# Tuning a nanobody against a Sandaracinus response regulator

Target, a two-component response regulator from Sandaracinus amylolyticus: MARLLVAEDYDDFRELLADYLRARGHDVIEARNGAEAVEAARLEHPDAIVMDLMMPVRDGASATRELKSSSATRGIPVVAVTAAAPRGVPAQEICPGCDALVAKPVDFGTLLGTLASLLRS

Starting binder, a nanobody numbered sequentially along its chain: QVQLVESGGGVVQTGDSLMLSCTVSGHTSSIQVMGWFRQTPRKQREFVAAIFAKDDETIYGNSVKGRFTVSRDNAKNMVYLRMNSLKPEDTAVYFCAVLTAIYLPGGGSGDYFYWGQGTQVTVSS

This is the structural model for those sequences.
Amino acid sequence: MARLLVAEDYDDFRELLADYLRARGHDVIEARNGAEAVEAARLEHPDAIVMDLMMPVRDGASATRELKSSSATRGIPVVAVTAAAPRGVPAQEICPGCDALVAKPVDFGTLLGTLASLLRS
Amino acid sequence: QVQLVESGGGVVQTGDSLMLSCTVSGHTSSIQVMGWFRQTPRKQREFVAAIFAKDDETIYGNSVKGRFTVSRDNAKNMVYLRMNSLKPEDTAVYFCAVLTAIYLPGGGSGDYFYWGQGTQVTVSS
Repeated sequence: MARLLVAEDYDDFRELLADYLRARGHDVIEARNGAEAVEAARLEHPDAIVMDLMMPVRDGASATRELKSSSATRGIPVVAVTAAAPRGVPAQEICPGCDALVAKPVDFGTLLGTLASLLRS
Repeated sequence: QVQLVESGGGVVQTGDSLMLSCTVSGHTSSIQVMGWFRQTPRKQREFVAAIFAKDDETIYGNSVKGRFTVSRDNAKNMVYLRMNSLKPEDTAVYFCAVLTAIYLPGGGSGDYFYWGQGTQVTVSS
């Protein structure tokens, strides 16, 4: 249905999440850090990105800023995934440029619904 | 806090079926997903199959879809992998795994895997 980019450094969790989304008919591109995420977004033109904010090499917040600074990638919706989501704090305070926030531990149904909402826009 | 014990591995022939079992004990209320991964000496650990605790939804890795079935017995805290039409390429150590949702005040909340010790499955030509 859509092409999704999943950026997550925890390999087993990233693979499980990717196969969850593939079971729902999506194509999934995997990235292990923010640098890989930026490169994949440029090369593969995903319809949306699931971006873990806390990754080694390059974190997700930094990657999101770069994606949103370029006309080629700024239009791609970004769902931030983070353990650092204090109750009631807007997504733009935690991840400027992100289009939505999903707190860890990840509720897979909530993530899927958030993606569906952003893909309809 | 979660302990996993696999059983049912062994040596079988191409085309055979085999059933793996995993007993899950300890603090099981936080388990979100139960499933199976496998490891060969030449490759990174590969996702095989999972079942979601909330609704029993199942997902499968591409290499096993249509041949393997994951299931569970909620009353016994057991998860199973029925493997049909086995091929030499299915030879691996199979690990039972659970993904837990951990909520900690002050940080450390997240998704964490717990792993069994693994059981060997060998498929001969």

The site combined a helical face of the target, including Asp12, Phe13, Leu16, Tyr20 and Arg24, with the stretch from Pro105 to Phe108. The nanobody met it with all three CDRs and part of its framework. All structures and effects here came from a structural model and remain unverified predictions.

Each trial was built on, and compared with, the best design so far, called the reference. Substituted residues are always the binder's.

## CDR2 on the helix, CDR3 along the loops

In trial 1, putting arginine in place of Ile59 and phenylalanine in place of Ala101 made predicted affinity fall sharply. Ile59 had rested on the target's Asp19 and Tyr20, and Ala101 on its Pro105. The variant could not be placed reliably, so any crowding by the larger side chains was conjecture.

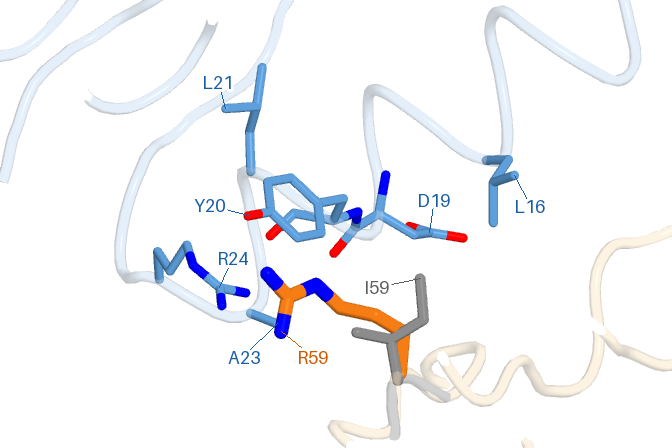
Arginine in place of Ile59, overlaid on the earlier pose near target Asp19 and Tyr20, with the old side chain gray, the new one orange and target residues blue. In every panel, a dashed line is a polar contact in that particular model; a bond that most other predictions lack is treated as absent in the text.

In trial 2, with phenylalanine in place of Glu57, tyrosine in place of Gly108 and glycine in place of Ser109, computed affinity increased. Position 57 traded a salt bridge with the target's Arg24 for packing against Tyr20, Ala23 and Arg24, probably burying more surface. Binder Tyr108 reached the target's Ala84, and Gly109 made a backbone-to-backbone hydrogen bond with its Ala83, although binder Gln32 lost its contacts. All three were carried forward, their individual contributions unknown.

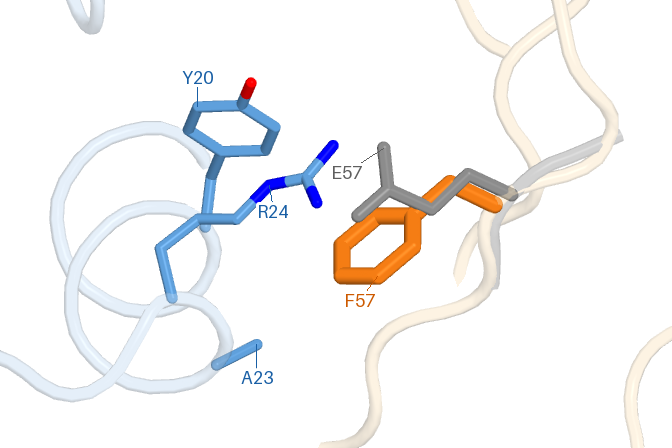
Phenylalanine in place of Glu57, with target Tyr20, Ala23 and Arg24.

Trial 3, glutamate in place of Phe52 and valine in place of Phe113, greatly weakened predicted binding. Glu52 bridged to the target's Arg24 but left its Phe108. Val113 gained a backbone hydrogen bond to target Tyr10 but no longer packed on that ring or on Phe13. The new polar bonds apparently could not repay the lost aromatic packing.

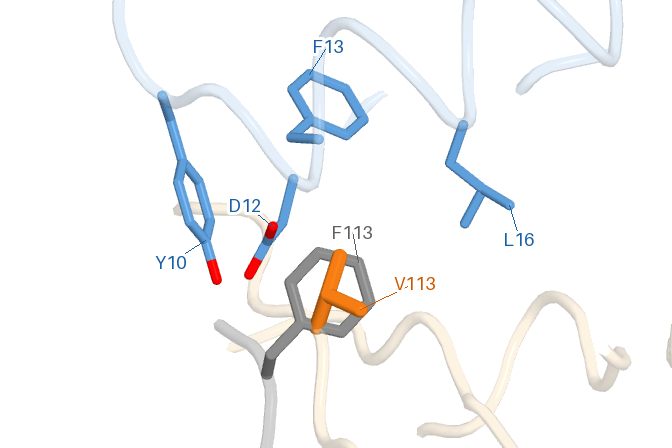
Valine in place of Phe113, with target Tyr10, Asp12, Phe13 and Leu16.

Trial 4, with lysine in place of Ile59, phenylalanine in place of Ile102 and serine in place of Gly106, was expected to leave the binder far less able to bind. No dependable complex emerged. Positions 102 and 106 had only grazed the target, whereas Ile59 had nestled among its Leu16, Asp19, Tyr20 and Ala23, a largely nonpolar spot that may suit a charge poorly.

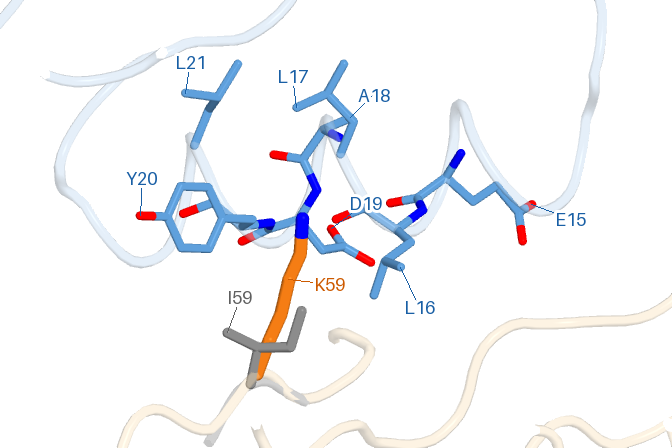
Lysine in place of Ile59, overlaid on the earlier pose beside target residues Glu15 to Leu21.

In trial 5, aspartate in place of Phe57, glycine in place of Tyr108 and isoleucine in place of Phe113 made modelled binding much weaker. Asp57 paired with the target's Arg24, but packing was lost on its Ala23, Ala84, Tyr10 and Phe13. With three rings removed together, none could be singled out.

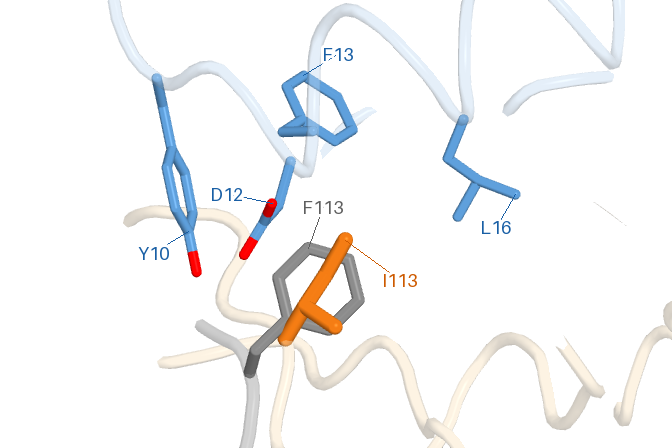
Isoleucine in place of Phe113, with target Tyr10, Asp12, Phe13 and Leu16.

## The CDR3 turn and the Tyr20 patch

When trial 6 put asparagine in place of both Gly109 and Gly110, predicted affinity fell. Asn109 leaned on the target's Pro105 but lost the backbone bond to Ala83, while position 110 still only brushed the surface. Glycine can adopt backbone angles that other residues find costly, which may have helped this turn.

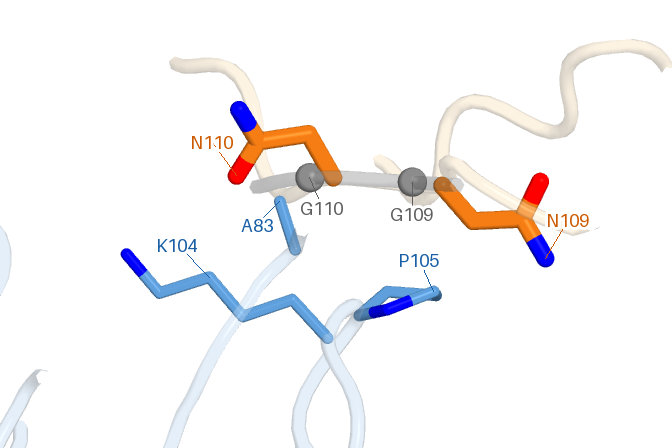
Asparagines in place of Gly109 and Gly110, with target Ala83, Lys104 and Pro105.

In trial 7, following arginine in place of Ile59 and isoleucine in place of Gly109, computed affinity decreased steeply. The model found no trustworthy binding mode. A long cation on the target's helix and a branched residue in the binder's turn were both plausible causes.

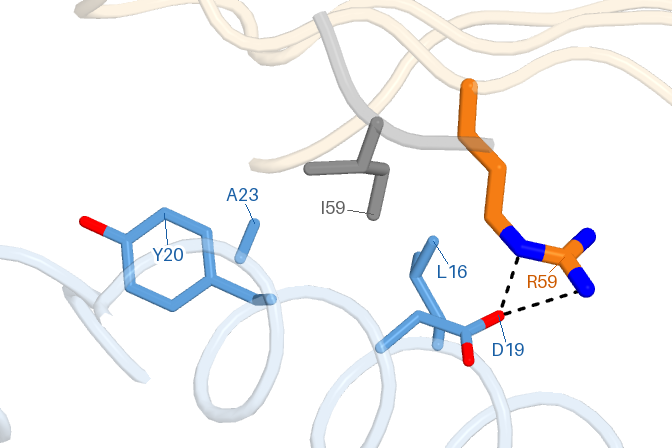
Arginine in place of Ile59, with target Leu16, Asp19, Tyr20 and Ala23.

Trial 8, glutamate in place of Phe57, proline in place of Ala101 and serine in place of Gly109, severely weakened predicted binding. Pro101 still touched the target's Pro105, but Ser109 lost the bond to its Ala83, and Glu57 swapped broad packing for an Arg24 salt bridge. Exposed ion pairs compete with water, so that was probably a poor exchange.

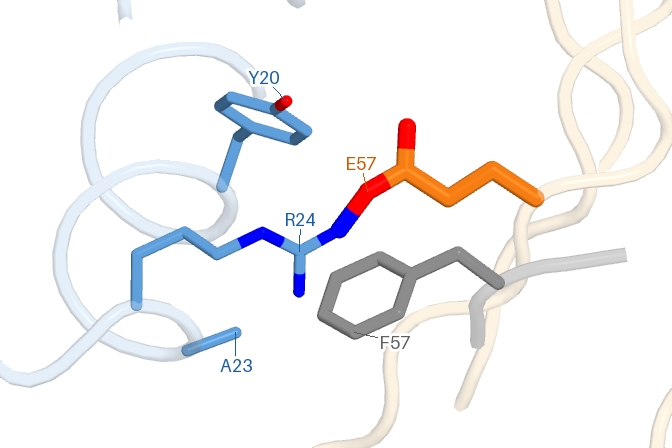
Glutamate in place of Phe57, with target Tyr20, Ala23 and Arg24.

The trial 9 variant, with tyrosine in place of Val33, aspartate in place of Phe57 and leucine in place of Gly110, was modelled as far less able to bind. Tyr33 kept the contact with target Leu16, and Leu110 gained little. Asp57 again held only Arg24. As in trials 5 and 8, the binder's framework residues Phe37 and Phe47 also lost contacts, suggesting a wider shift.

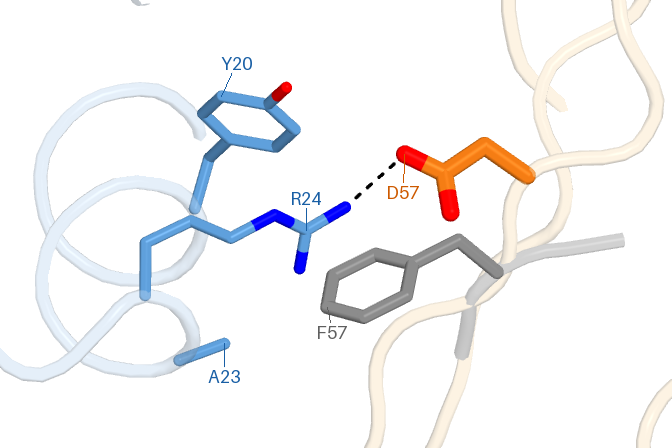
Aspartate in place of Phe57, with target Tyr20, Ala23 and Arg24.

In trial 10, phenylalanine in place of Ile59, arginine in place of Gly107 and alanine in place of Asp111 made predicted binding weaker. Phe59 kept most of isoleucine's contacts, so the cost more likely lay in CDR3. Arg107 lost a backbone bond to the target's Ala85, and Ala111 gave up both packing on its Phe13 and Pro105 and a hydrogen bond to the Val106 backbone.

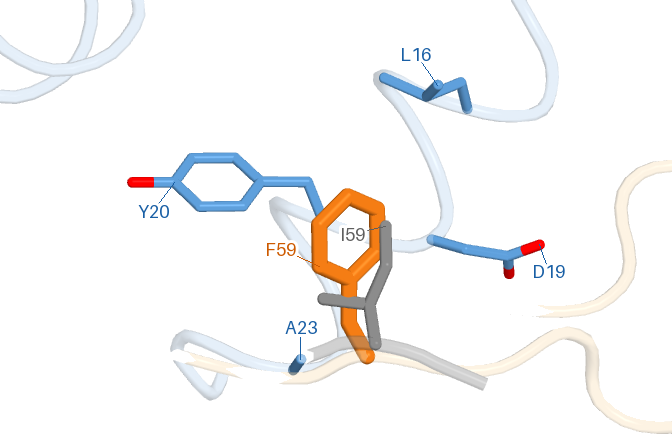
Phenylalanine in place of Ile59, with target Leu16, Asp19, Tyr20 and Ala23.

## Around the target's aromatic residues

When trial 11 put methionine in place of Phe52 and lysine in place of Gly110, computed affinity rose. Met52 lay against the target's Tyr20 and Phe108 just as the ring had, and Lys110 hardly touched the target. Flexible methionine may have fitted better, but the contacts did not explain the gain. Both substitutions joined the reference.

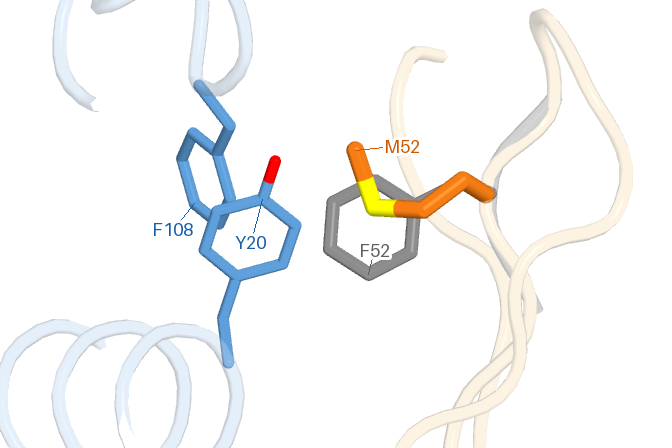
Methionine in place of Phe52, with target Tyr20 and Phe108.

In trial 12, with serine in place of Gly109, glycine in place of Lys110 and isoleucine in place of Phe113, predicted affinity decreased markedly. Positions 109 and 110 lost what little contact they had. Phe113 had spanned the target's Tyr10, Asp12, Phe13 and Leu16, whereas isoleucine packed only on Asp12 and hydrogen-bonded to Tyr10 through the backbone. It seemed too small for the space.

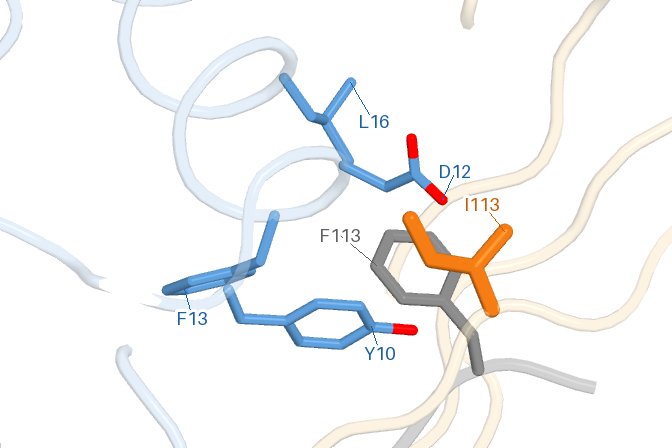
Isoleucine in place of Phe113, with target Tyr10, Asp12, Phe13 and Leu16.

Trial 13, phenylalanine in place of Met52 and glutamate in place of Phe57, strongly weakened modelled binding. Position 52 kept its partners, while Glu57 abandoned the target's Tyr20 and Ala23 for the Arg24 salt bridge. Since an earlier reference had tolerated Phe52, position 57 was the likelier cause.

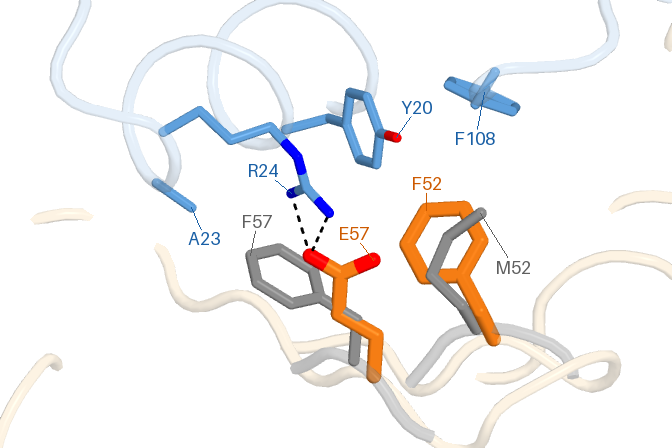
Glutamate in place of Phe57 and phenylalanine in place of Met52, with target Tyr20, Ala23, Arg24 and Phe108.

## The base of CDR3 and the Pro105 loop

Trial 14, with threonine in place of Ala50 and histidine in place of Ala101, was expected to leave the binder much less able to bind. The alanines had sat by the target's Leu16 and Pro105, respectively. As in trial 1, a design with an aromatic ring at 101 had no credible pose, though neither trial tested the ring alone.

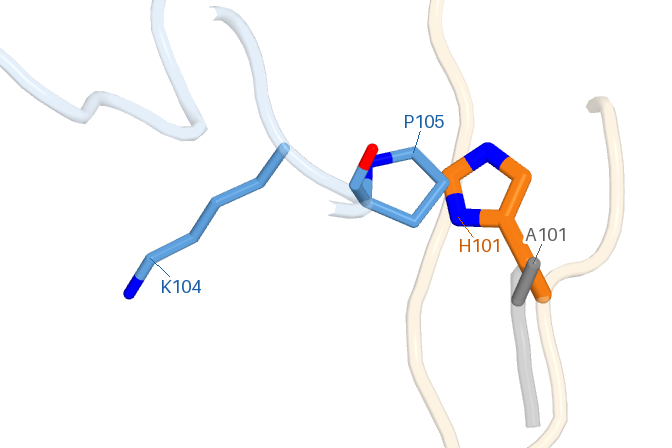
Histidine in place of Ala101, overlaid on the earlier pose near target Lys104 and Pro105.

In trial 15, lysine in place of Leu99 and asparagine in place of Gly109 made predicted binding far weaker. Asn109 actually added hydrogen bonds to the target's Ala83 and Lys104 backbones. Lys99 kept leucine's place against target Phe13 and Phe108, but with no acidic partner, and burying that charge may have outweighed the new bonds.

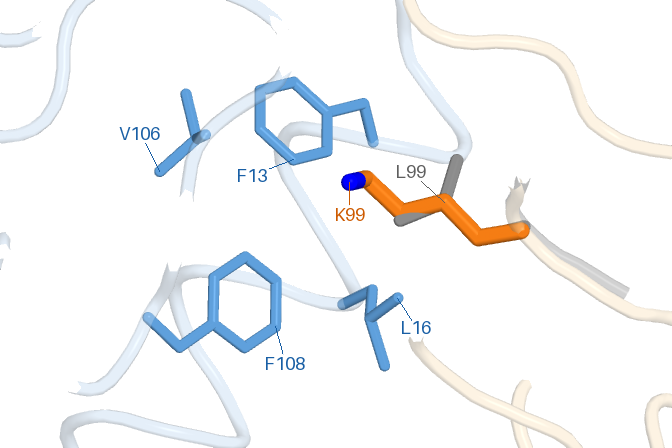
Lysine in place of Leu99, with target Phe13, Leu16, Val106 and Phe108.

When trial 16 put lysine in place of Ala101 and glutamate in place of Tyr112, computed affinity rose. Lys101 kept the packing on the target's Pro105 and added a salt bridge to its Asp107, so this charge came without sacrificing that contact. Binder Gln32 also engaged the target's Val106 and Phe108. Position 112 made no lasting contact before or after, but an indirect effect remained possible. Both were kept.

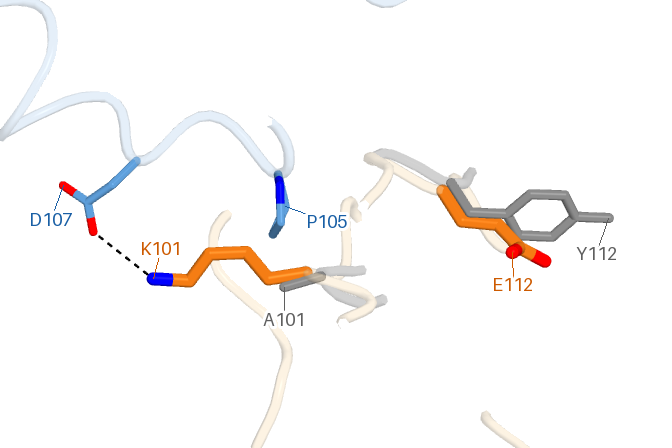
Lysine in place of Ala101 and glutamate in place of Tyr112, with target Pro105 and Asp107.

In trial 17, following lysine in place of Leu99 and phenylalanine in place of Gly109, predicted affinity decreased drastically. No reliable pose was found. Leu99 had filled a hydrophobic patch formed by the target's Phe13, Leu16 and Phe108, and Gly109 had bonded to its Ala83, so either change could have been disruptive.

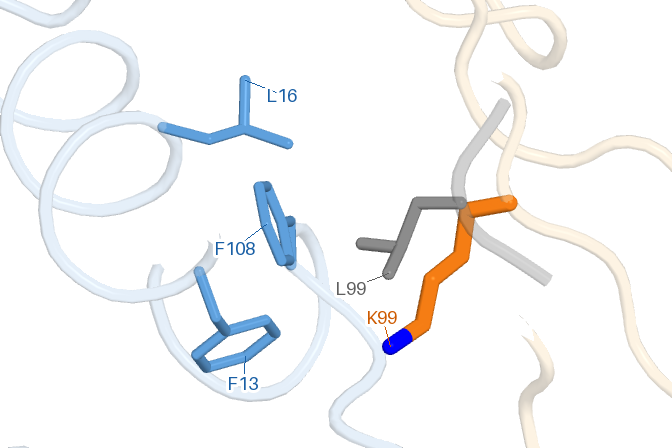
Lysine in place of Leu99, overlaid on the earlier pose with target Phe13, Leu16 and Phe108.

Trial 18, phenylalanine in place of Met52 and serine in place of Gly109, greatly weakened computed binding. Phe52 touched the same residues as methionine. Ser109 moved from the target's Ala83 to its Lys104 and Pro105, and binder Lys101 lost its salt bridge, suggesting that the change spread along CDR3.

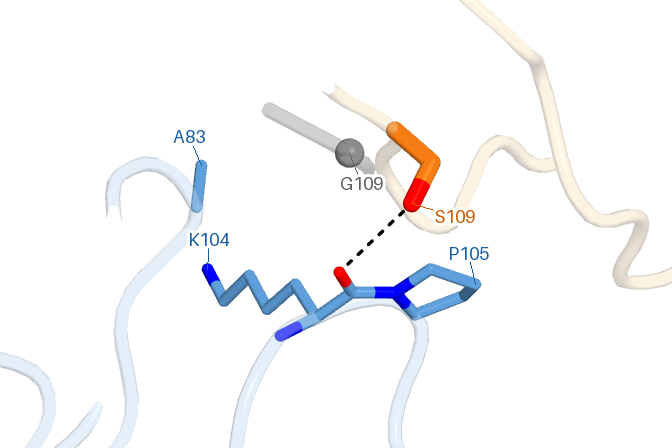
Serine in place of Gly109, with target Ala83, Lys104 and Pro105.

## The whole interface

The best design came from trial 16. It carried Met52, Phe57, Lys101, Tyr108, Gly109, Lys110 and Glu112, had a confidently modelled interface, and was predicted to bind far better than the start.

Final sequence: QVQLVESGGGVVQTGDSLMLSCTVSGHTSSIQVMGWFRQTPRKQREFVAAIMAKDDFTIYGNSVKGRFTVSRDNAKNMVYLRMNSLKPEDTAVYFCAVLTKIYLPGGYGKDEFYWGQGTQVTVSS

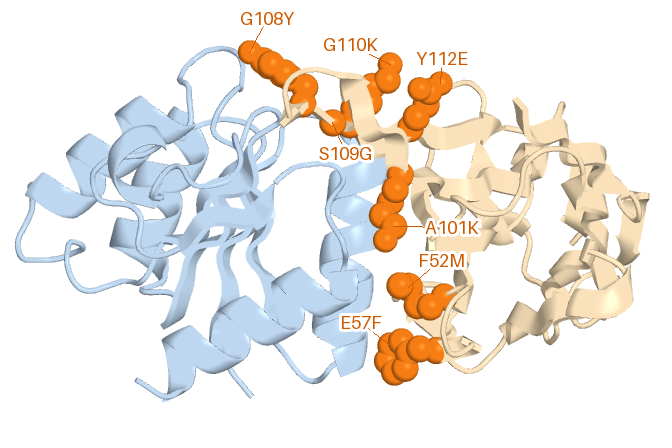
The final complex, with the target pale blue, the binder pale orange and side chains that differ from the start as orange spheres.

The predictions favored nonpolar cover for the target's helical face: binder Phe113 over Tyr10 and Phe13, Leu99 against Phe13, Leu16 and Phe108, and Met52, Phe57 and Ile59 around Tyr20. Along the target's loops, they favored binder Tyr108 on Ala84, a flexible Gly109 beside Ala83, and Asp111 bonded to the Val106 backbone. Charge looked most useful where it accompanied packing, as with binder Lys101 reaching target Asp107, while framework Arg45 paired with target Asp12.

Although no substitution was tested alone, the predictions argued against acids at binder positions 52 and 57, positive charges at 59 and 99, aromatic rings at 101, anything larger than glycine at 109, and smaller aliphatic side chains at 113.